The binder covers a stretch of mixed hydrophobic and charged residues near the N-terminus of a ParB/Sulfiredoxin domain-containing protein from Arcobacter ellisii, together with parts of a neighboring loop and helix. All structures here are computer models, and all binding effects are predicted from them rather than measured.

Target sequence: MKLDEIIILDRLRSINTDMISPLSDSIQRNGLLNPITINQNNILISGYHRYTACKELNFETILCNIVNTEDEDKMKLIEIDENLIRAELE

Starting antibody Fv: VH: EVQLVQSGAEVKKPGASVKVSCKASGYNFAASNMHWVRQAPGQGLEWMGRIYIKLDIINYAQKFQGRVTMTRDTSISTAYMELSRLRSDDTAVYYCARRLLDYWGQGTLVTVSS VL: QSVLTQPPSVSEAPRQRVTISCSGSSSNIGDYNVHWYQQLPGKAPKLLIYYDNRRPAGVSDRFSGSKSGTSASLAISGLQSEDEADYYCAAWDDSLGAYVFGGGTKLTVL

In silico complex, binder last:
């Protein structure tokens, strides 16, 4: 998946920025071992630290899993639930 | 190279409307969003709103709700901001800026004077 | 007034270090990352720091950001005359449903 096709919603609560540099170092040595998760509309669901690391490394593409969010209400819940998804980044 | 090129300066009378364009290049316009930010002369930055381009989902700052309209035309990679019922305190430089406000247009001076 | 509070101006001698504070609340800086912008005279703002402390490519490591609680700080070391600019902090504010900026800080290098 091309990084520039991924839609990032701006309502993400604070991420642990101290994790990005070590993650970038690991990705350079080992590649991206765990895919990020996007939905069928290319909206980023999880893996914000990995996305940010790959973006800073100037990767053109990124390994993705695709999950289906089936309706407009789920899309709006994902936007609201970005704050709840933050706990998973730990 | 990411570029955001805005339409030229405008002079308007109170009560009129203005529509500023912002043409994007060098990135996937549809997959991003666009912010509009203004700056009155000698003043700070003021966020006006944001449009998610592909989704056509818009958030307006409450101060401008009812006077501002944000649109886009993906076929020409162009975003638009229209401000209606202009008054003298709307005199400002209007900027478009990409997601995270990481790239900014050159600004469009809108002068509202009688 | 601006939702985020910055000193209106700071000044310091060349080669010295200065910090610019940005004070917010739990509805913005407390829950959301801070970004910093440099605006040179007559120019559009330029992203300087994102996600509290990350530098974009091309931004000198003389610039650093930090965040603690509801406050953030931009530090500039090794001051140069070309650092004279206005500096703005920004964050999302959940109670307003908007991005909010600090009032800006004018840096003078004496």
């Amino acid at each position: 998946m091309k990084l520039d096709e991924i839609i990032i919603l701006d309502r993400l609560r604070s991420i642990n920025t101290d994790m990005i540099s070590p993650l970038s170092d690991s990705i350079q040595r080992n590649g991206l071992l765990n895919p990020i998760t996007i939905n069928q509309n290319n909206i980023l669901i999880s893996g914000y630290h990995r996305y940010t690391a790959c973006k800073e490394l100037n990767f053109e593409t990124i390994l993705c899993n695709i999950v289906n969010t089936e309706d407009e209400d789920k899309m709006k819940l994902i936007e609201i639930d970005e704050n709840l998804i933050r706990a998973e980044l730990e | 190279e990411v570029q955001l090129v805005q339409s030229g300066a405008e002079v308007k009378k109170p009560g009129a409307s203005v529509k500023v364009s912002c043409k994007a290049s060098g990135y996937n316009f549809a997959a991003s969003n666009m912010h509009w930010v203004r700056q009155a002369p000698g003043q700070g930055l003021e966020w006006m709103g944001r449009i998610y381009i592909k989704l056509d989902i818009i958030n307006y700052a409450q101060k401008f709700q009812g006077r501002v309209t944000m649109t886009r035309d993906t076929s020409i990679s162009t975003a638009y901001m229209e401000l209606s019922r202009l008054r003298s305190d709307d005199t400002a430089v209007y900027y478009c800026a990409r997601r995270l406000l990481d790239y900014w247009g050159q600004g469009t001076l809108v002068t509202v004077s009688s | 007034q601006s939702v985020l509070t910055q000193p209106p101006s700071v000044s310091e001698a060349p080669r010295q270090r200065v910090t610019i504070s940005c004070s917010g609340s739990s509805s913005n800086i407390g829950d959301y990352n801070v970004h910093w912008y440099q605006q040179l005279p007559g120019k559009a703002p330029k992203l300087l720091i994102y996600y509290d402390n990350r530098r974009p490519a091309g931004v000198s490591d003389r610039f650093s950001g930090s965040k603690s609680g509801t406050s953030a700080s931009l530090a500039i070391s090794g001051l140069q005359s070309e650092d004279e600019a206005d500096y703005y902090c920004a964050a999302w504010d959940d109670s307003l449903g908007a991005y909010v900026f600090g009032g800006g800080t004018k840096l003078t290098v004496l």

Numbering is sequential along each chain and follows no antibody scheme. Initially, the heavy chain lies mainly along target residues Asp4 to Asp10, while the light chain covers target Leu12 to Ile20 and reaches Thr52 and Glu56. Each mutant is compared with its parent, the best design so far.

Heavy-chain L55I + light-chain Y99S leaves the modelled interaction about the same. In CDR-H2, isoleucine rests against target Ile43 as leucine does. In CDR-L3, serine gives up only a glancing contact with target Asp10. The starting design remains the parent.

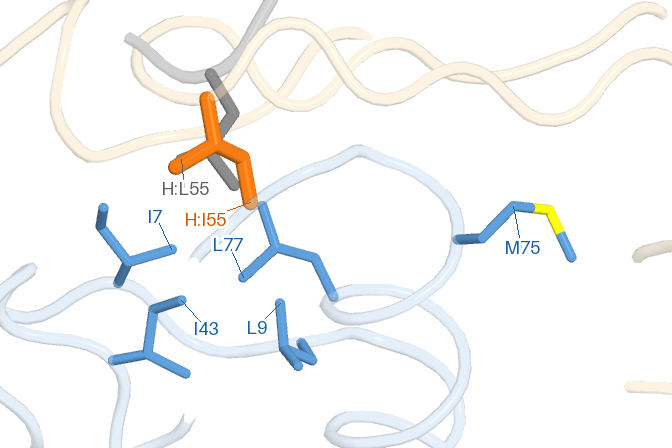
Heavy-chain L55I is shown near target Ile7, Leu9 and Ile43, with the old side chain gray, the new one orange and target residues blue. In every panel, a dashed line is a polar contact in that particular model; a bond that most other predictions lack is treated as absent in the text.

Heavy-chain L55V + light-chain Y50T + N53Y + W92S is neither favored nor disfavored, and is not kept. Valine still reaches target Ile43. The light chain loses the hydrogen bond from its Tyr50 to target Glu56, but its new Tyr53 bonds to target Asp18 as well as Thr17, and its Ser92 grazes target Asp10. Gains and losses may cancel.

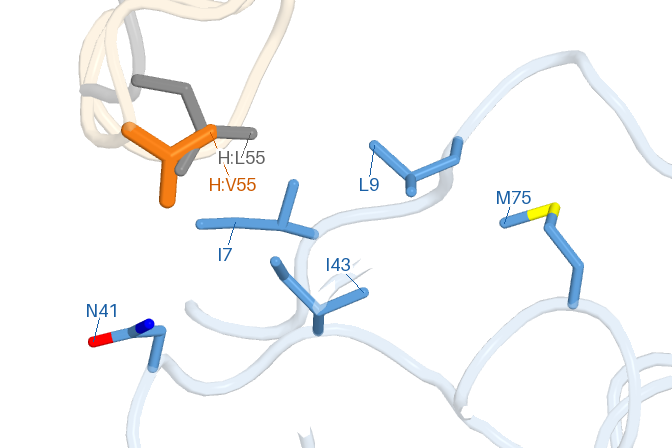
Heavy-chain L55V is shown with target Ile7, Leu9, Asn41 and Ile43.

The calculation disfavors light-chain D31N + Y50W + Y51I + R54Y. In the parent, light-chain Asp31 and Arg54 form salt bridges with target Arg13 and Glu56, respectively. Light-chain Tyr50 also bonds to that glutamate, and the adjacent Tyr51 lies against target Ile15 and Thr52. Removing the charge pairs could be costly, but the mutant cannot be placed reliably, and no single replacement can be blamed.

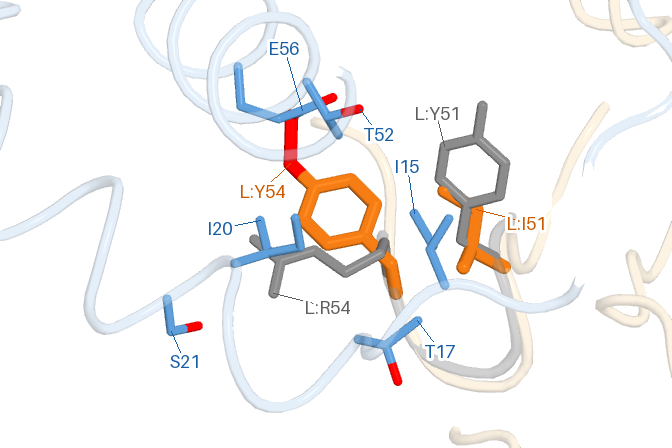
Light-chain Y51I + R54Y is shown with target Ile15, Ile20, Thr52 and Glu56.

With heavy-chain R99I, the modelled interaction gets weaker. The parent's CDR-H3 arginine leans on target Ile8, yet a hydrophobic substitute yields no dependable binding geometry. A branched, nonpolar side chain may fit poorly so near target Asp10.

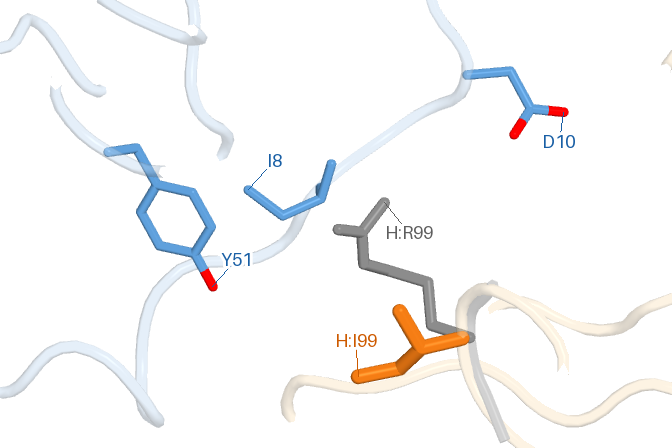
Heavy-chain R99I is shown beside target Ile8, Asp10 and Tyr51.

Heavy-chain Y52D + light-chain Y50V is disfavored. The heavy-chain tyrosine normally covers target Leu9 and hydrogen-bonds to the Asp10 backbone, while the light-chain tyrosine bonds to target Glu56. Aspartate would remove an aromatic surface and put negative charge near an acidic residue, although the mutant's structure is too uncertain to confirm this explanation.

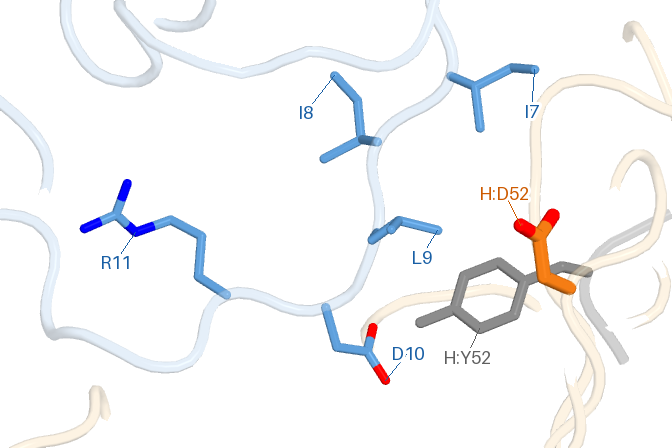
Heavy-chain Y52D is shown along target residues Ile7 to Arg11.

Heavy-chain R50T weakens the modelled interaction, so the starting design is still the parent. This CDR-H2 arginine lies against target Asp10 and forms a salt bridge with it. Short, neutral threonine cannot supply that pairing, which probably explains why no well-defined complex emerges.

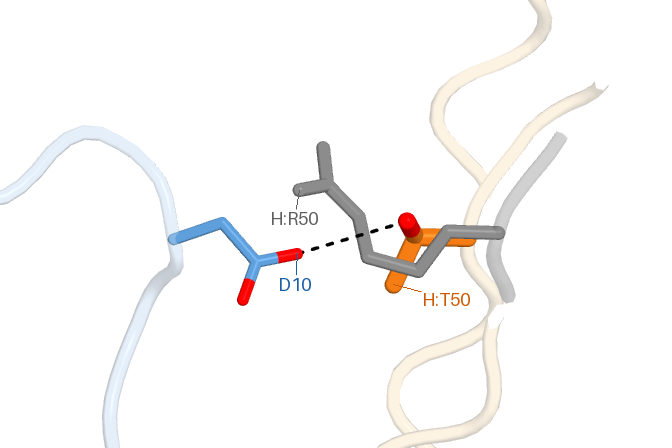
Heavy-chain R50T is shown opposite target Asp10.

Light-chain N53T + W92H + G97D + Y99W is favored by the calculation and becomes the parent. CDR-L3, previously almost unengaged, now holds target Asp10 and Arg11: its His92 contacts both, its Asp97 pairs with the arginine, and its Trp99 packs against and hydrogen-bonds to the aspartate. Light-chain Thr53 keeps the bond to target Thr17 and adds packing. Light-chain Tyr32 and Asp94 also engage target Arg11, while some bonds to target Ser14 disappear. Better complementarity around CDR-L3 plausibly drives the gain, though the replacements are not separated here.

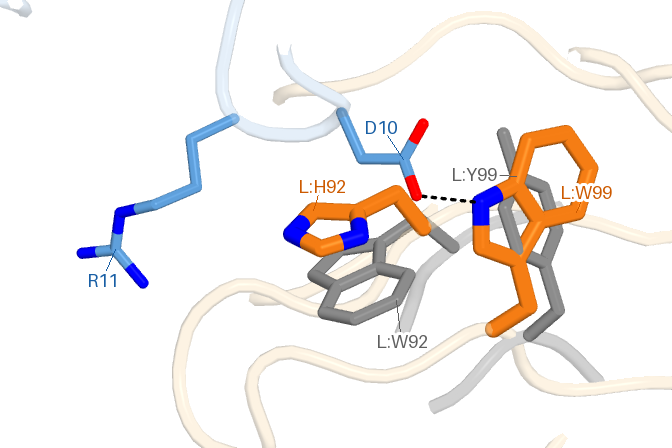
Light-chain W92H + Y99W is shown with target Asp10 and Arg11.

Light-chain D31G makes little difference to the calculation and is not carried forward. The CDR-L1 salt bridge to target Arg13 is lost, but glycine still bonds to target Ser14 through its backbone. The main chain appears to matter more than the charge here.

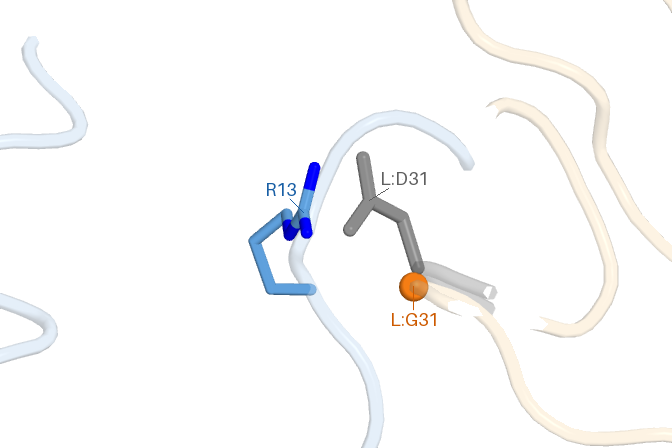
Light-chain D31G is shown next to target Arg13.

The modelled interaction gets stronger with light-chain Y51R, which is retained. The CDR-L2 tyrosine contacts target Ile15, Tyr48 and Thr52, whereas arginine keeps the Ile15 contact and adds a backbone hydrogen bond to target Thr17. Elsewhere, CDR-L1 gains contacts with target Ser14 and heavy-chain Arg99 bonds to target Tyr48, while light-chain Tyr50 and Thr53 lose their hydrogen bonds. The benefit may come from this wider rearrangement.

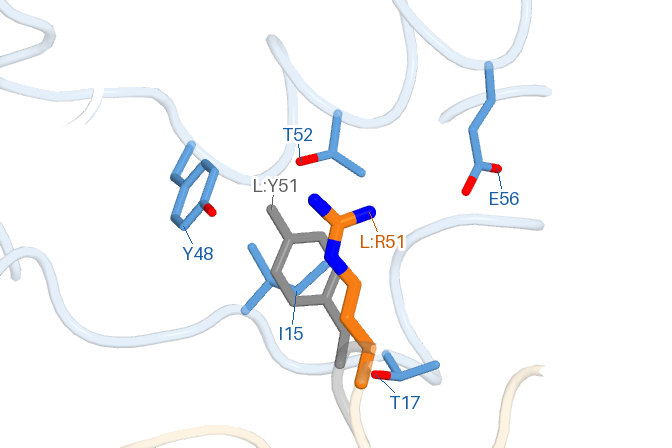
Light-chain Y51R is shown among target Ile15, Thr17, Tyr48, Thr52 and Glu56.

Heavy-chain Y52N + light-chain Y32E + D97Q + W99Y is strongly disfavored. Heavy-chain Tyr52 and light-chain Tyr32 ordinarily bond to the target backbone at Asp10 and Arg11, respectively, and pack against nearby residues. Light-chain Asp97 and Trp99 contact that same pair. Disturbing them together probably undermines the center of the interface, but there is no trustworthy model of the new contacts.

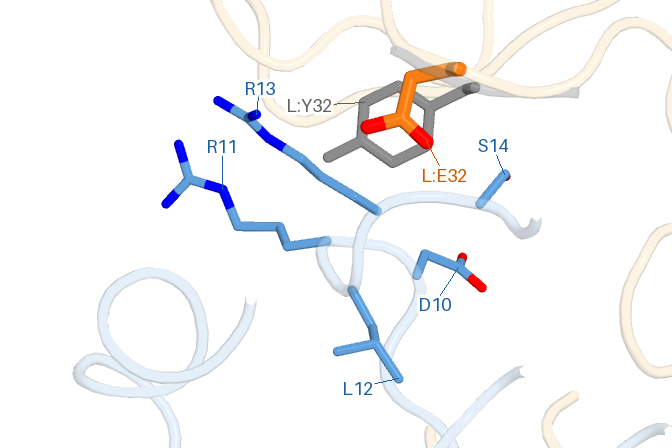
Light-chain Y32E, laid onto the parent's pose, is shown with target Asp10 to Ser14.

For heavy-chain N33S + light-chain H92F, the modelled interaction gets weaker. Serine loses the CDR-H1 asparagine's hydrogen bond to target Asp10. Phenylalanine preserves packing against target Asp10 and Arg11 but cannot reproduce histidine's bond to the Asp10 backbone. Heavy-chain Arg99 also ends up near the like-charged target Lys55. Any of these changes could contribute, and the parent stands.

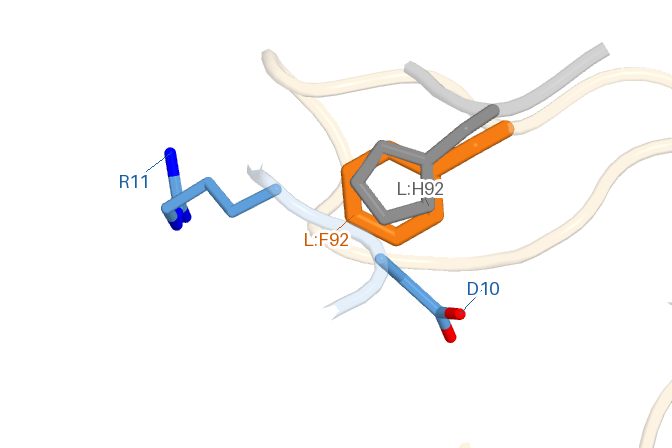
Light-chain H92F is shown beside target Asp10 and Arg11.

Heavy-chain R99N + L100D is strongly favored and gives the new parent. In CDR-H3, asparagine abandons arginine's contacts with target Ile8 and Tyr48 and only brushes target Asp10 and Arg13. Aspartate replaces a leucine with no lasting contact and settles against target Arg13. Light-chain Arg51 also gains a salt bridge to target Glu56. A more negative CDR-H3 may suit the nearby target arginine, although no salt bridge appears between them and neither replacement is tested alone.

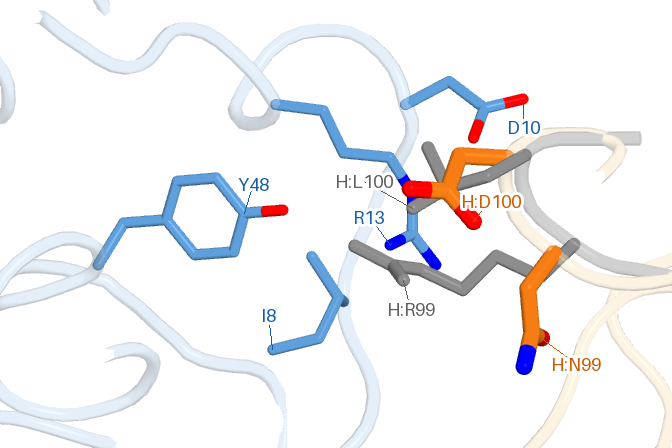
Heavy-chain R99N + L100D is shown with target Ile8, Asp10, Arg13 and Tyr48.

Light-chain W99L makes the modelled interaction much weaker. Tryptophan offers target Asp10 both a broad ring and a hydrogen-bond donor. Leucine has neither, and the mutant finds no convincing placement. Although serine could stand in for the original tyrosine, the remodelled interface seems to depend on the indole.

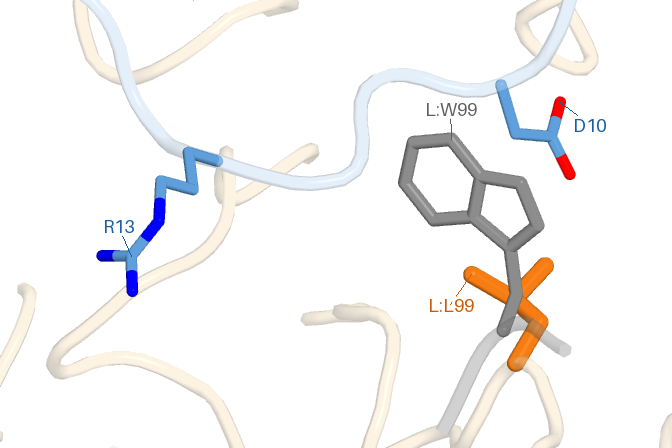
Light-chain W99L is shown near target Asp10 and Arg13.

The calculation is essentially indifferent to light-chain D31G + R51Y, and the parent is kept. Glycine preserves the backbone bond to target Ser14. Tyrosine still lies against target Ile15, exchanging arginine's links to target Thr17 and Glu56 for a hydrogen bond to target Tyr48, which may compensate.

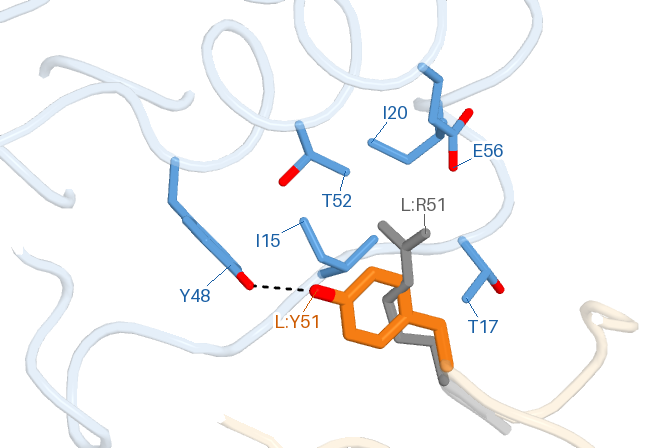
Light-chain R51Y is shown with target Ile15, Thr17, Tyr48 and Glu56.

Light-chain R51Y alone also leaves the modelled interaction about level and is not adopted. The same exchange occurs, and light-chain Asp52 picks up a contact with target Thr17. Arginine's earlier advantage therefore seems to depend on context, fading once CDR-H3 has changed. The contacts do not make clear why.

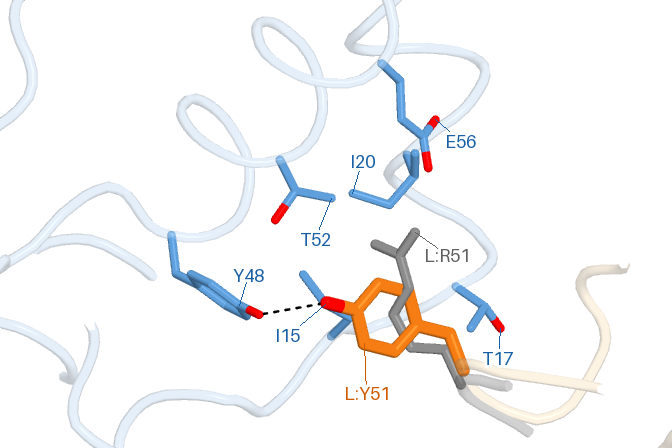
Light-chain R51Y is shown on its own among target Ile15, Thr17, Tyr48 and Glu56.

Light-chain H92Y has no appreciable computed effect, leaving the parent in place. Tyrosine packs against target Asp10 and Arg11 as histidine does, suggesting that either polar ring serves. Light-chain Asp94 and Asp97 lose some contacts with target Arg11 without an evident penalty.

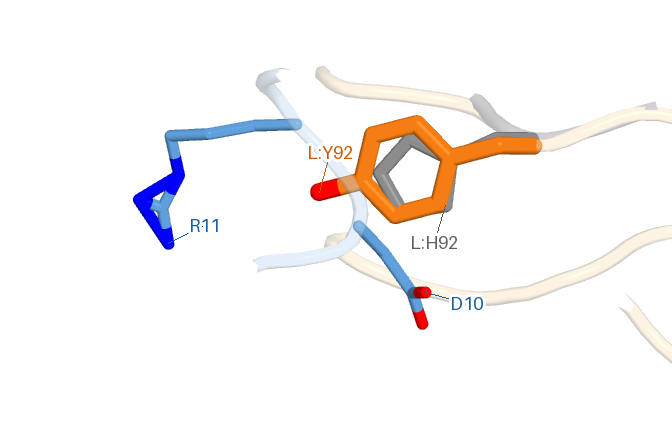
Light-chain H92Y is shown against target Asp10 and Arg11.

The best design overall carries heavy-chain R99N + L100D and light-chain Y51R + N53T + W92H + G97D + Y99W. The calculation strongly favors it over the start, and its interface is modelled with confidence.

Final sequence: VH: EVQLVQSGAEVKKPGASVKVSCKASGYNFAASNMHWVRQAPGQGLEWMGRIYIKLDIINYAQKFQGRVTMTRDTSISTAYMELSRLRSDDTAVYYCARNDLDYWGQGTLVTVSS VL: QSVLTQPPSVSEAPRQRVTISCSGSSSNIGDYNVHWYQQLPGKAPKLLIYRDTRRPAGVSDRFSGSKSGTSASLAISGLQSEDEADYYCAAHDDSLDAWVFGGGTKLTVL

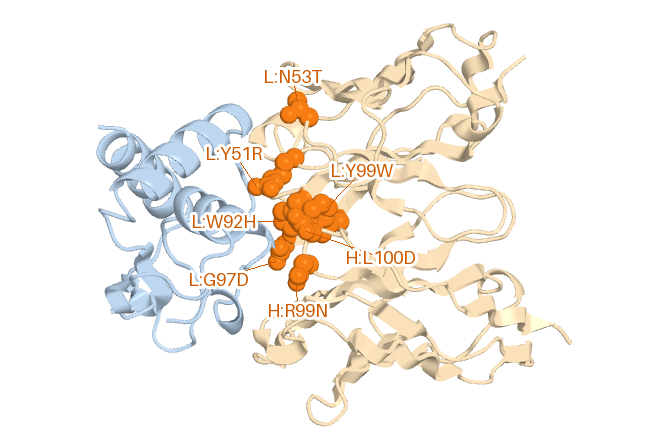
The whole final complex is shown with the target pale blue, the binder pale orange and side chains that differ from the start as orange spheres.

The predictions favor a binder centered on target Asp10, Arg11 and Arg13. Around the aspartate, single replacements give the clearest support to a positive charge at heavy-chain position 50 and tryptophan at light-chain position 99. Combined replacements suggest keeping hydrogen-bonding side chains at heavy-chain Asn33 and Tyr52 and light-chain Tyr32. Near the target arginines, the favored design has acidic groups at light-chain positions 94 and 97 and heavy-chain position 100, the last paired with a neutral, polar heavy-chain Asn99. Histidine or tyrosine suits light-chain position 92.

The edges allow more choice: leucine, isoleucine or valine at heavy-chain position 55, aspartate or glycine at light-chain position 31 and, in the final context, arginine or tyrosine at light-chain position 51. Light-chain Arg54 supplies a complementary charge for target Glu56, though its contribution is not isolated. The predictions argue against isoleucine at heavy-chain position 99, threonine at heavy-chain position 50, leucine at light-chain position 99, and combinations that strip away the tyrosines bonded to the target backbone.